# Side-chain substitutions in a nanobody directed at a Rieske domain-containing protein

A surface made mostly of loops poses a mixed chemical problem: charged side chains, exposed backbone groups and small nonpolar patches lie close together, and each calls for a different partner. The site considered here is such a surface, on a Rieske domain-containing protein from Cesiribacteraceae, and the binder is a 114-residue nanobody (VHH). Nothing has been measured at the bench, and all structures and effects on binding are computational predictions.

Target sequence: MNKGLALLLALMAMLFTACDEEEPQGSIPYVPVYIEINLDDLRYQNLNSGGWVYLEGGIRGIVLIKESDSRYLAFERTCTYQPQEECARVEMHPTGIYLHDESCCGSQFDRRGQVLKGPASQPLRQYATARNGVYLIISN

Starting nanobody: QVQLVESGGGLVQAEGSLRLSCLVSGDVDDFAPMGWYRQAPGKQREFVARITGLGKIHYADSVRGRFTISKDNSKKTLYLQMGSLQPEDTAVYYCRLTDGKVYWGQGTQVTVSS

Residues are numbered sequentially along each chain, without an antibody numbering scheme. In the starting model, CDR1 supplies a salt bridge from Asp29 to target Lys117. CDR2 meets the target around Glu102 and Ser103, while CDR3 reaches target Tyr81, Cys105, Lys117 and Pro119. Each trial modifies the baseline, the best design up to that point.

## 1. Val102Asp

Under the Val102Asp substitution, interaction with the target is predicted to be disfavoured. Binder Val102, in CDR3, rests against target Tyr81 and Pro119, whereas the variant has no reliably placed complex. Exchanging nonpolar contact for a carboxylate that is costly to desolvate may be the difficulty in this background. The starting design remains the baseline.

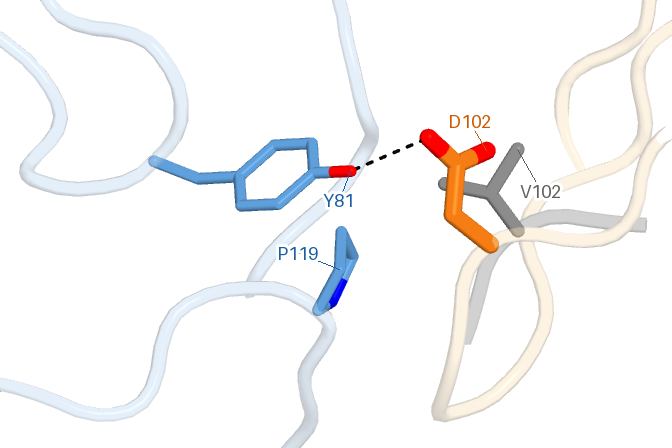
Val102Asp beside target Tyr81 and Pro119, with the old side chain in gray, the new one in orange and target residues in blue. Dashes in these pictures mark polar contacts in a single prediction; the description keeps to bonds found in a majority of the models.

## 2. Gly100Ala

The substitution modelled here is Gly100Ala, and it appears to impair binding severely. Binder Gly100, in CDR3, only grazes target Lys117, Gly118 and Pro119, and with alanine the binding mode becomes uncertain. Glycine permits close backbone approach and unusual torsion angles, so an added methyl group could interfere with either. Gly100 is retained.

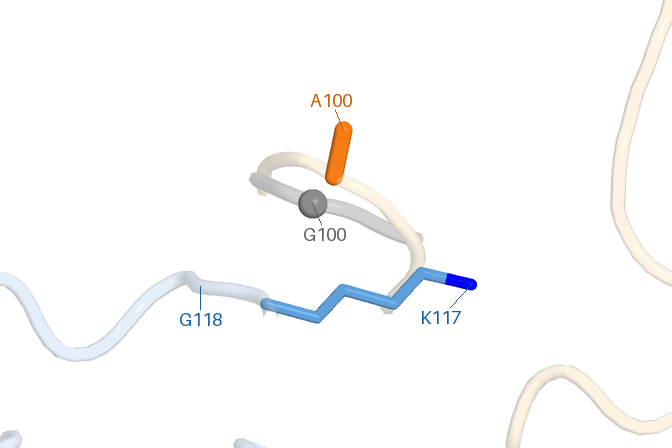
Gly100Ala near target Lys117 and Gly118, with the variant superimposed on the earlier design's pose.

## 3. Arg50Lys

The affinity of the Arg50Lys variant is estimated to be lower than that of the baseline. Binder Arg50, in CDR2, hydrogen-bonds to the backbone of target Ser103, and lysine does the same, so the contacts do not account for the decline. The broad, planar guanidinium group may fit this spot better than a compact ammonium group. Arginine stays.

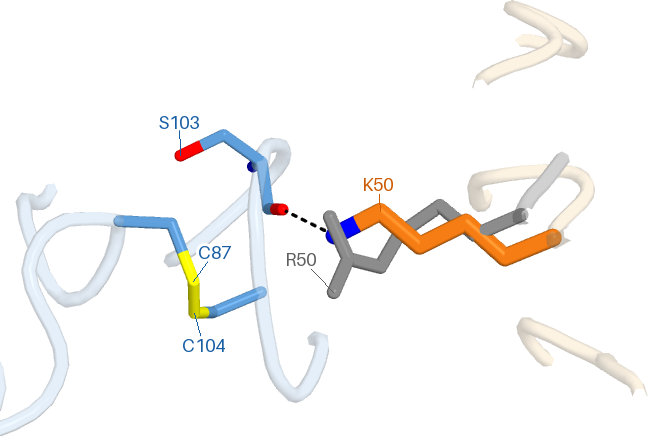
Arg50Lys with target Cys87, Ser103 and Cys104.

## 4. Asp29Ile and Thr52Pro

With Asp29Ile and Thr52Pro together, the binder is expected to engage the target far less readily. In the baseline, binder Asp29 pairs with target Lys117, and binder Thr52 both hydrogen-bonds to and lies against target Glu102. The variant yields no dependable pose. Isoleucine cannot form a salt bridge, and proline lacks the hydroxyl and constrains the CDR2 backbone, but the loss cannot be apportioned between them. Neither is kept.

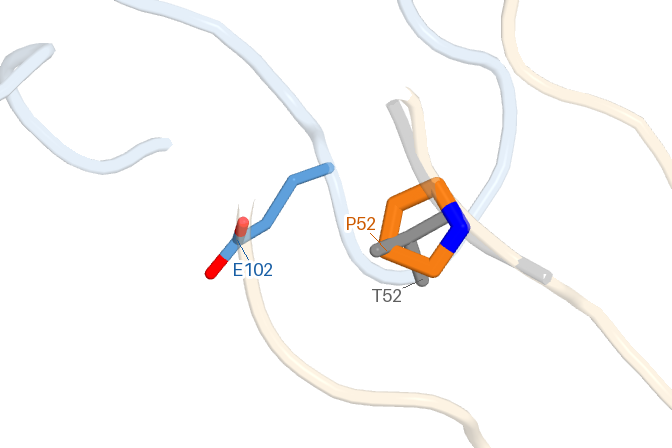
The Thr52Pro substitution next to target Glu102.

## 5. Leu54Tyr

Carrying Leu54Tyr, the binder is predicted to bind much worse than the baseline. Binder Leu54, in CDR2, nestles against target Pro94, His100 and Glu102, and its backbone hydrogen-bonds to that glutamate. The tyrosine variant cannot be positioned with confidence. A long, rigid phenol side chain plausibly fits this patch less well than leucine, which is retained.

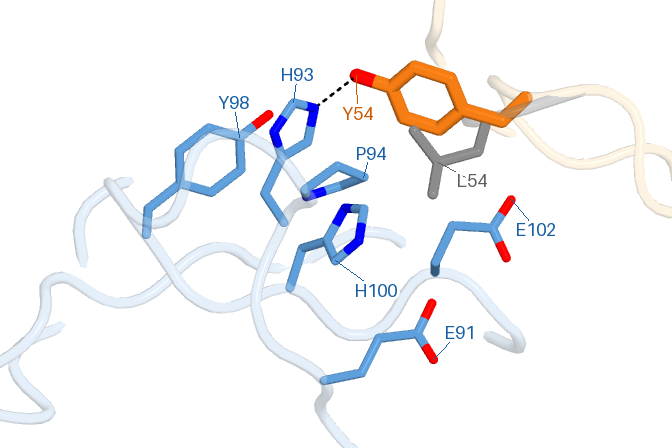
Leu54Tyr among target Glu91, His93, Pro94, Tyr98, His100 and Glu102.

## 6. Gly100Ala and Lys101Arg

Under the combination of Gly100Ala and Lys101Arg, the computed interaction is strongly disfavoured. Binder Gly100 skims target Lys117 through Pro119, and binder Lys101 makes only marginal contact with Pro119. No convincing complex emerges for the variant. Gly100Ala alone produces a similar loss, so it may suffice as an explanation, and arginine evidently does not compensate. The baseline is unchanged.

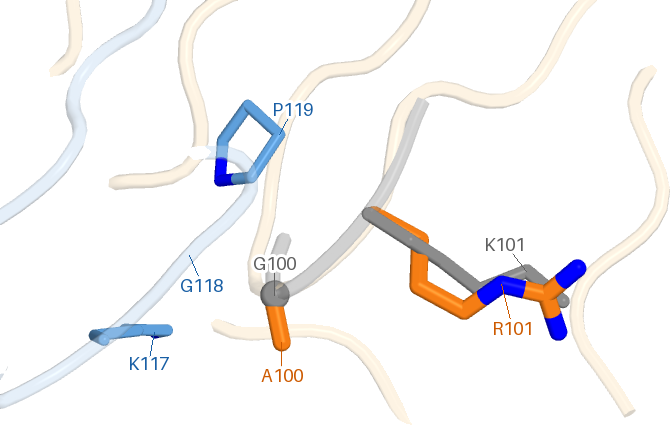
Gly100Ala and Lys101Arg near target Lys117, Gly118 and Pro119, with the variant overlaid on the earlier design's pose.

## 7. Thr52Ala

This trial models Thr52Ala, which appears to weaken binding greatly. Alanine removes the hydroxyl that binder Thr52 offers to target Glu102, along with some of the surface that touches it, and the pose is no longer well defined. Together with the proline-containing variant, this suggests that the glutamate needs a small hydrogen-bonding partner here. Thr52 is kept.

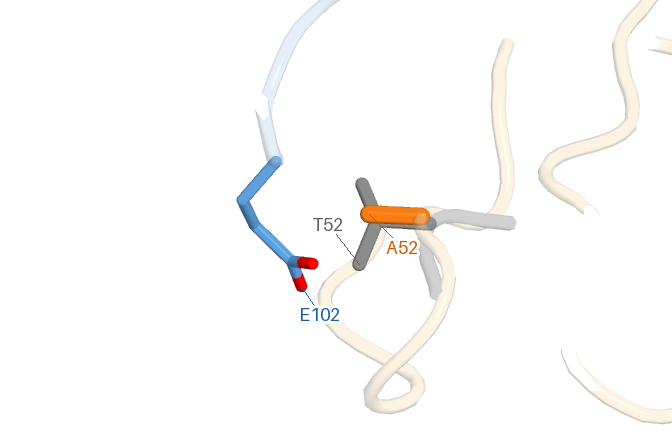
Thr52Ala next to target Glu102.

## 8. Leu54His

The estimated affinity of the Leu54His variant falls far below that of the baseline. The contacts of binder Leu54 with target Pro94, His100 and Glu102 give way to an uncertain binding mode. Histidine is smaller than tyrosine but also flat and partly polar, which suggests that shape and aliphatic character matter as well as size. The substitution is discarded.

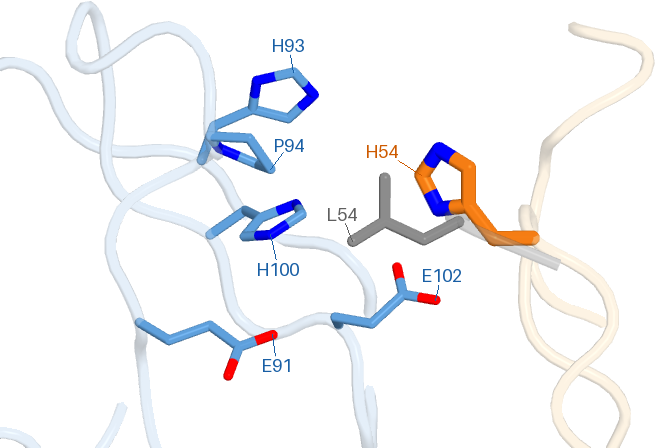
Leu54His among target Glu91, His93, Pro94, His100 and Glu102.

## 9. Gly53Ala and Gly55Arg

With Gly53Ala and Gly55Arg, the binder is expected to bind the target more readily. Both CDR2 glycines lie at the very edge of contact with target Glu102. Binder Ala53 now sits against that residue and forms a backbone-to-backbone hydrogen bond with it, while Arg55 remains peripheral. Elsewhere, the salt bridge from binder Asp29 to target Lys117 is lost.

Replacing glycines may stiffen the loop, and arginine adds positive charge near an acidic residue. The new contacts are at position 53, but neither substitution is tested alone, so the gain belongs to the pair. Both enter the baseline.

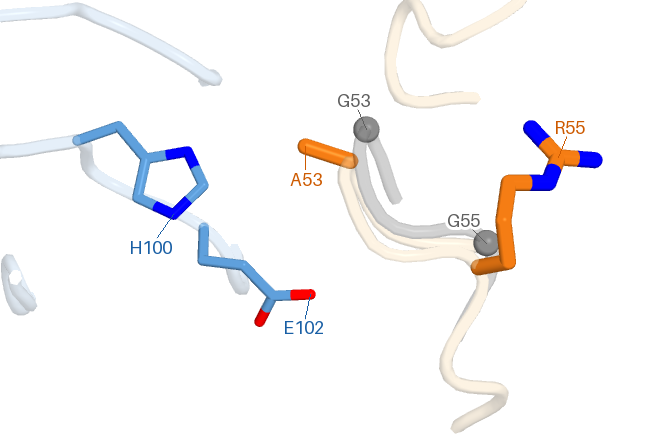
Gly53Ala and Gly55Arg with target His100 and Glu102.

## 10. Lys101Gly

Bearing Lys101Gly, the binder is predicted to bind worse than the new baseline. Lysine and glycine at this CDR3 position both make only glancing contact with target Pro119. The differences lie elsewhere: binder Asp29 regains its salt bridge to target Lys117, while binder Ala53 loses its packing against target Glu102. That exchange may be unprofitable, although the local contacts offer no explanation. Lys101 stays in the baseline.

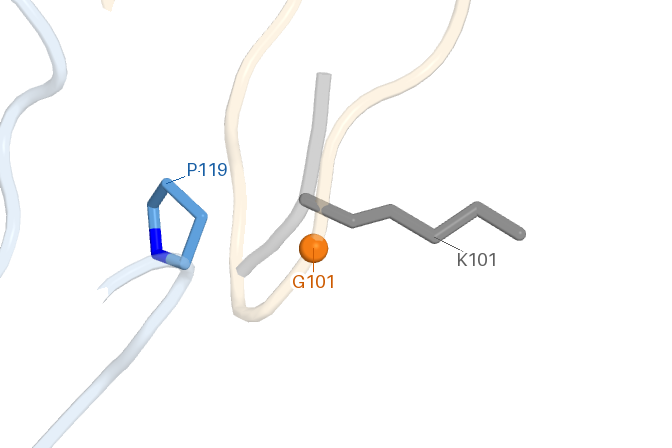
Lys101Gly near target Pro119.

## 11. Val102Asp

Under Val102Asp, now applied alongside Ala53 and Arg55, interaction with the target is predicted to be favoured. Binder Asp102 gives up valine's contact with target Pro119, but still lies against target Tyr81 and adds a hydrogen bond to it. Binder Arg96 also gains a hydrogen bond to target Gln82, and the salt bridge between binder Asp29 and target Lys117 returns.

The same substitution is detrimental in trial 1. One interpretation is that the altered CDR2 supports a pose in which the carboxylate finds a polar partner to repay its desolvation. Asp102 is carried forward.

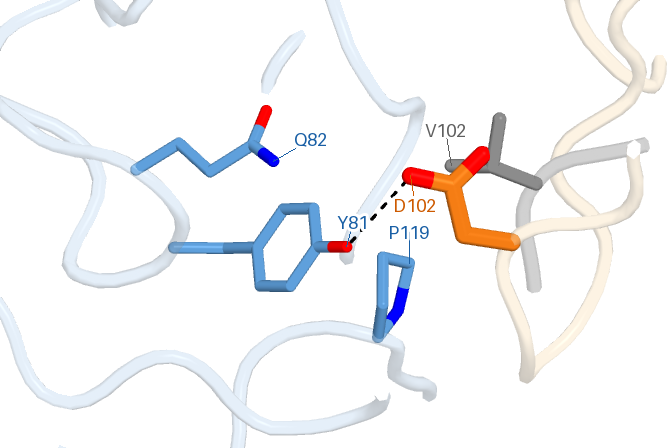
Val102Asp with target Tyr81, Gln82 and Pro119.

## 12. Leu54Val and Arg55Lys

Modelled together, Leu54Val and Arg55Lys appear to impair binding heavily. Binder Leu54 spans target Pro94, His100 and Glu102, whereas binder Arg55 scarcely reaches Glu102. The variant has no trustworthy pose. Valine is shorter and branches closer to the backbone, so it may fail to cover the patch, though a contribution from lysine cannot be excluded. Both are discarded.

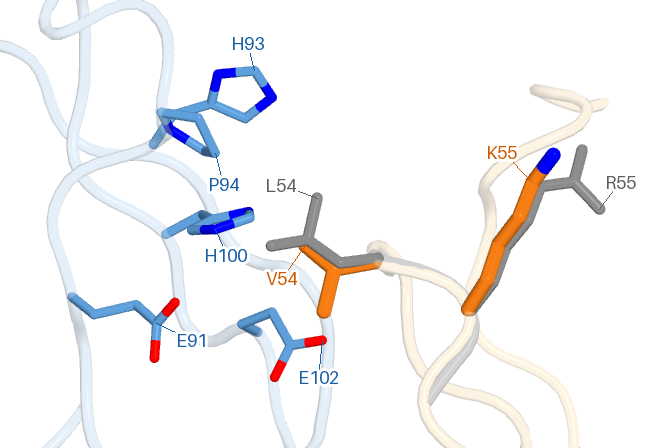
Leu54Val and Arg55Lys near target Glu91, His93, Pro94, His100 and Glu102, with the variant superimposed on the earlier design's pose.

## 13. Lys101Gly

In the background containing Asp102, the affinity of the Lys101Gly variant is estimated to be higher than that of the baseline. Binder residue 101 merely brushes target Pro119 before and after, so the contacts leave the improvement unexplained. The only sequence difference from trial 10 is the neighbouring aspartate, and the flexibility of glycine might help CDR3 accommodate it. Gly101 joins the baseline.

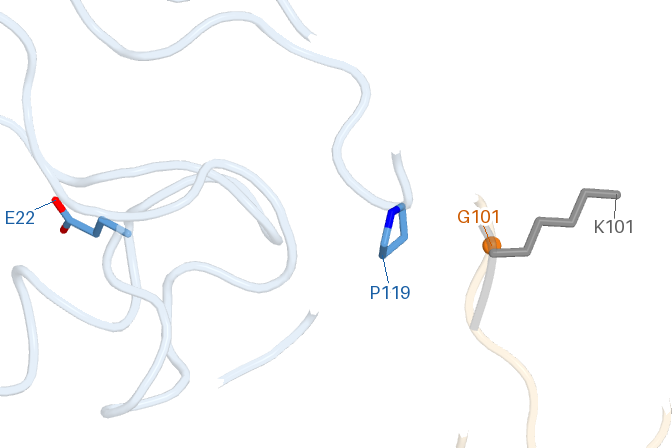
Lys101Gly with target Glu22 and Pro119.

## 14. Leu54Tyr

With Leu54Tyr introduced into this baseline, the binder is expected to bind far less readily. Tyrosine preserves leucine's contacts with target Pro94, His100 and Glu102, including the backbone hydrogen bond. It also reaches target His93 and hydrogen-bonds to target His100. However, binder Ala53 loses both its packing and its backbone hydrogen bond with target Glu102. The larger ring probably displaces the loop, so that its own new contacts come at its neighbour's expense. Leu54 is retained.

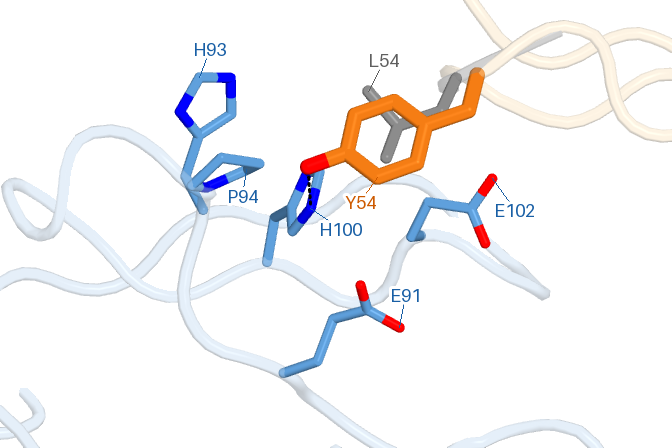
Leu54Tyr among target Glu91, His93, Pro94, His100 and Glu102.

## 15. Arg50Lys and Asp102Thr

Carrying Arg50Lys and Asp102Thr, the binder is computed to bind much worse than the baseline. Binder Arg50 here touches target Cys87 as well as hydrogen-bonding to the Ser103 backbone, and binder Asp102 engages target Tyr81. The variant cannot be reliably placed. Lysine alone is unfavourable in trial 3, and threonine may not reproduce the geometry of the carboxylate, but their separate effects here are unknown. Neither is adopted.

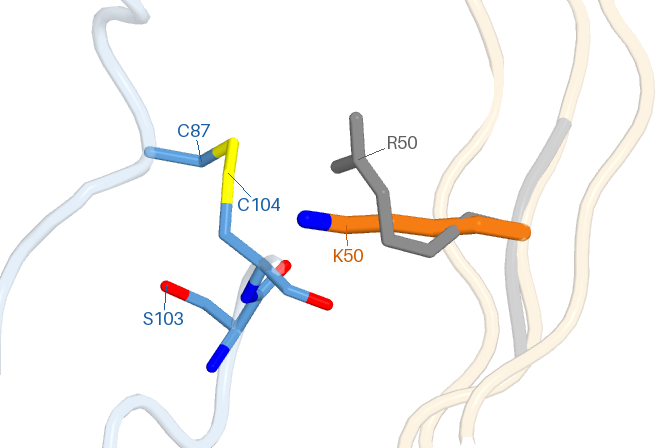
The Arg50Lys substitution with target Cys87, Ser103 and Cys104, with the variant overlaid on the earlier design's pose.

## The resulting design

The best design is that of trial 13, which carries Gly53Ala, Gly55Arg, Lys101Gly and Val102Asp. Its interface is confidently modelled, and its predicted binding is far better than that of the starting nanobody.

Final sequence: QVQLVESGGGLVQAEGSLRLSCLVSGDVDDFAPMGWYRQAPGKQREFVARITALRKIHYADSVRGRFTISKDNSKKTLYLQMGSLQPEDTAVYYCRLTDGGDYWGQGTQVTVSS

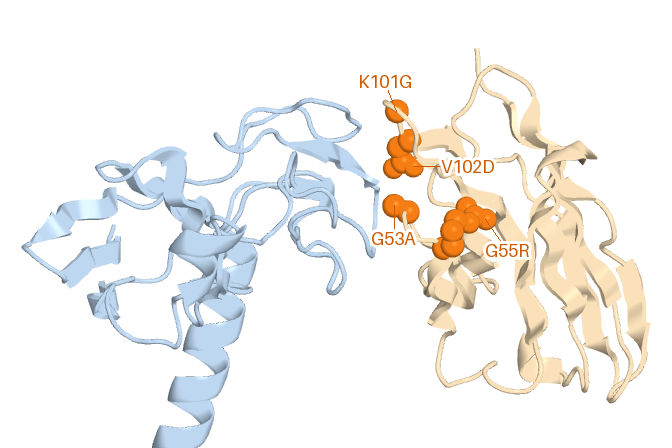
The whole final complex, with the target in pale blue, the binder in pale orange and side chains that differ from the start as orange spheres.

## What the predictions favour at this site

In CDR2, the predictions favour a loop fitted closely around target Glu102. Binder position 52 needs a small hydrogen-bonding side chain such as threonine, and position 54 prefers leucine against target Pro94 and His100. Ala53, introduced with Arg55, adds packing and backbone pairing with the glutamate. Arginine is preferred over lysine at position 50, facing target Cys87 and the Ser103 backbone.

In CDR3, they favour glycine at position 100, whose backbone bonds to that of target Gly118 in the final model. Binder Thr98 hydrogen-bonds to the target Cys105 backbone, binder Arg96 reaches target Gln82, and binder Asp99 joins Asp29 of CDR1 in pairing with target Lys117, although none of these is varied alone. Aspartate at binder position 102, facing target Tyr81, helps only after the CDR2 changes, and glycine at 101 only after that aspartate.

The changes to avoid are rings at binder position 54, loss of the hydroxyl at 52 and even a methyl group at 100. Valine at 54 and threonine at 102 are also suspect, though each appears only in a pair. Added contacts do not guarantee better predicted binding, and a substitution disfavoured in one background can merit another trial once the interface has changed.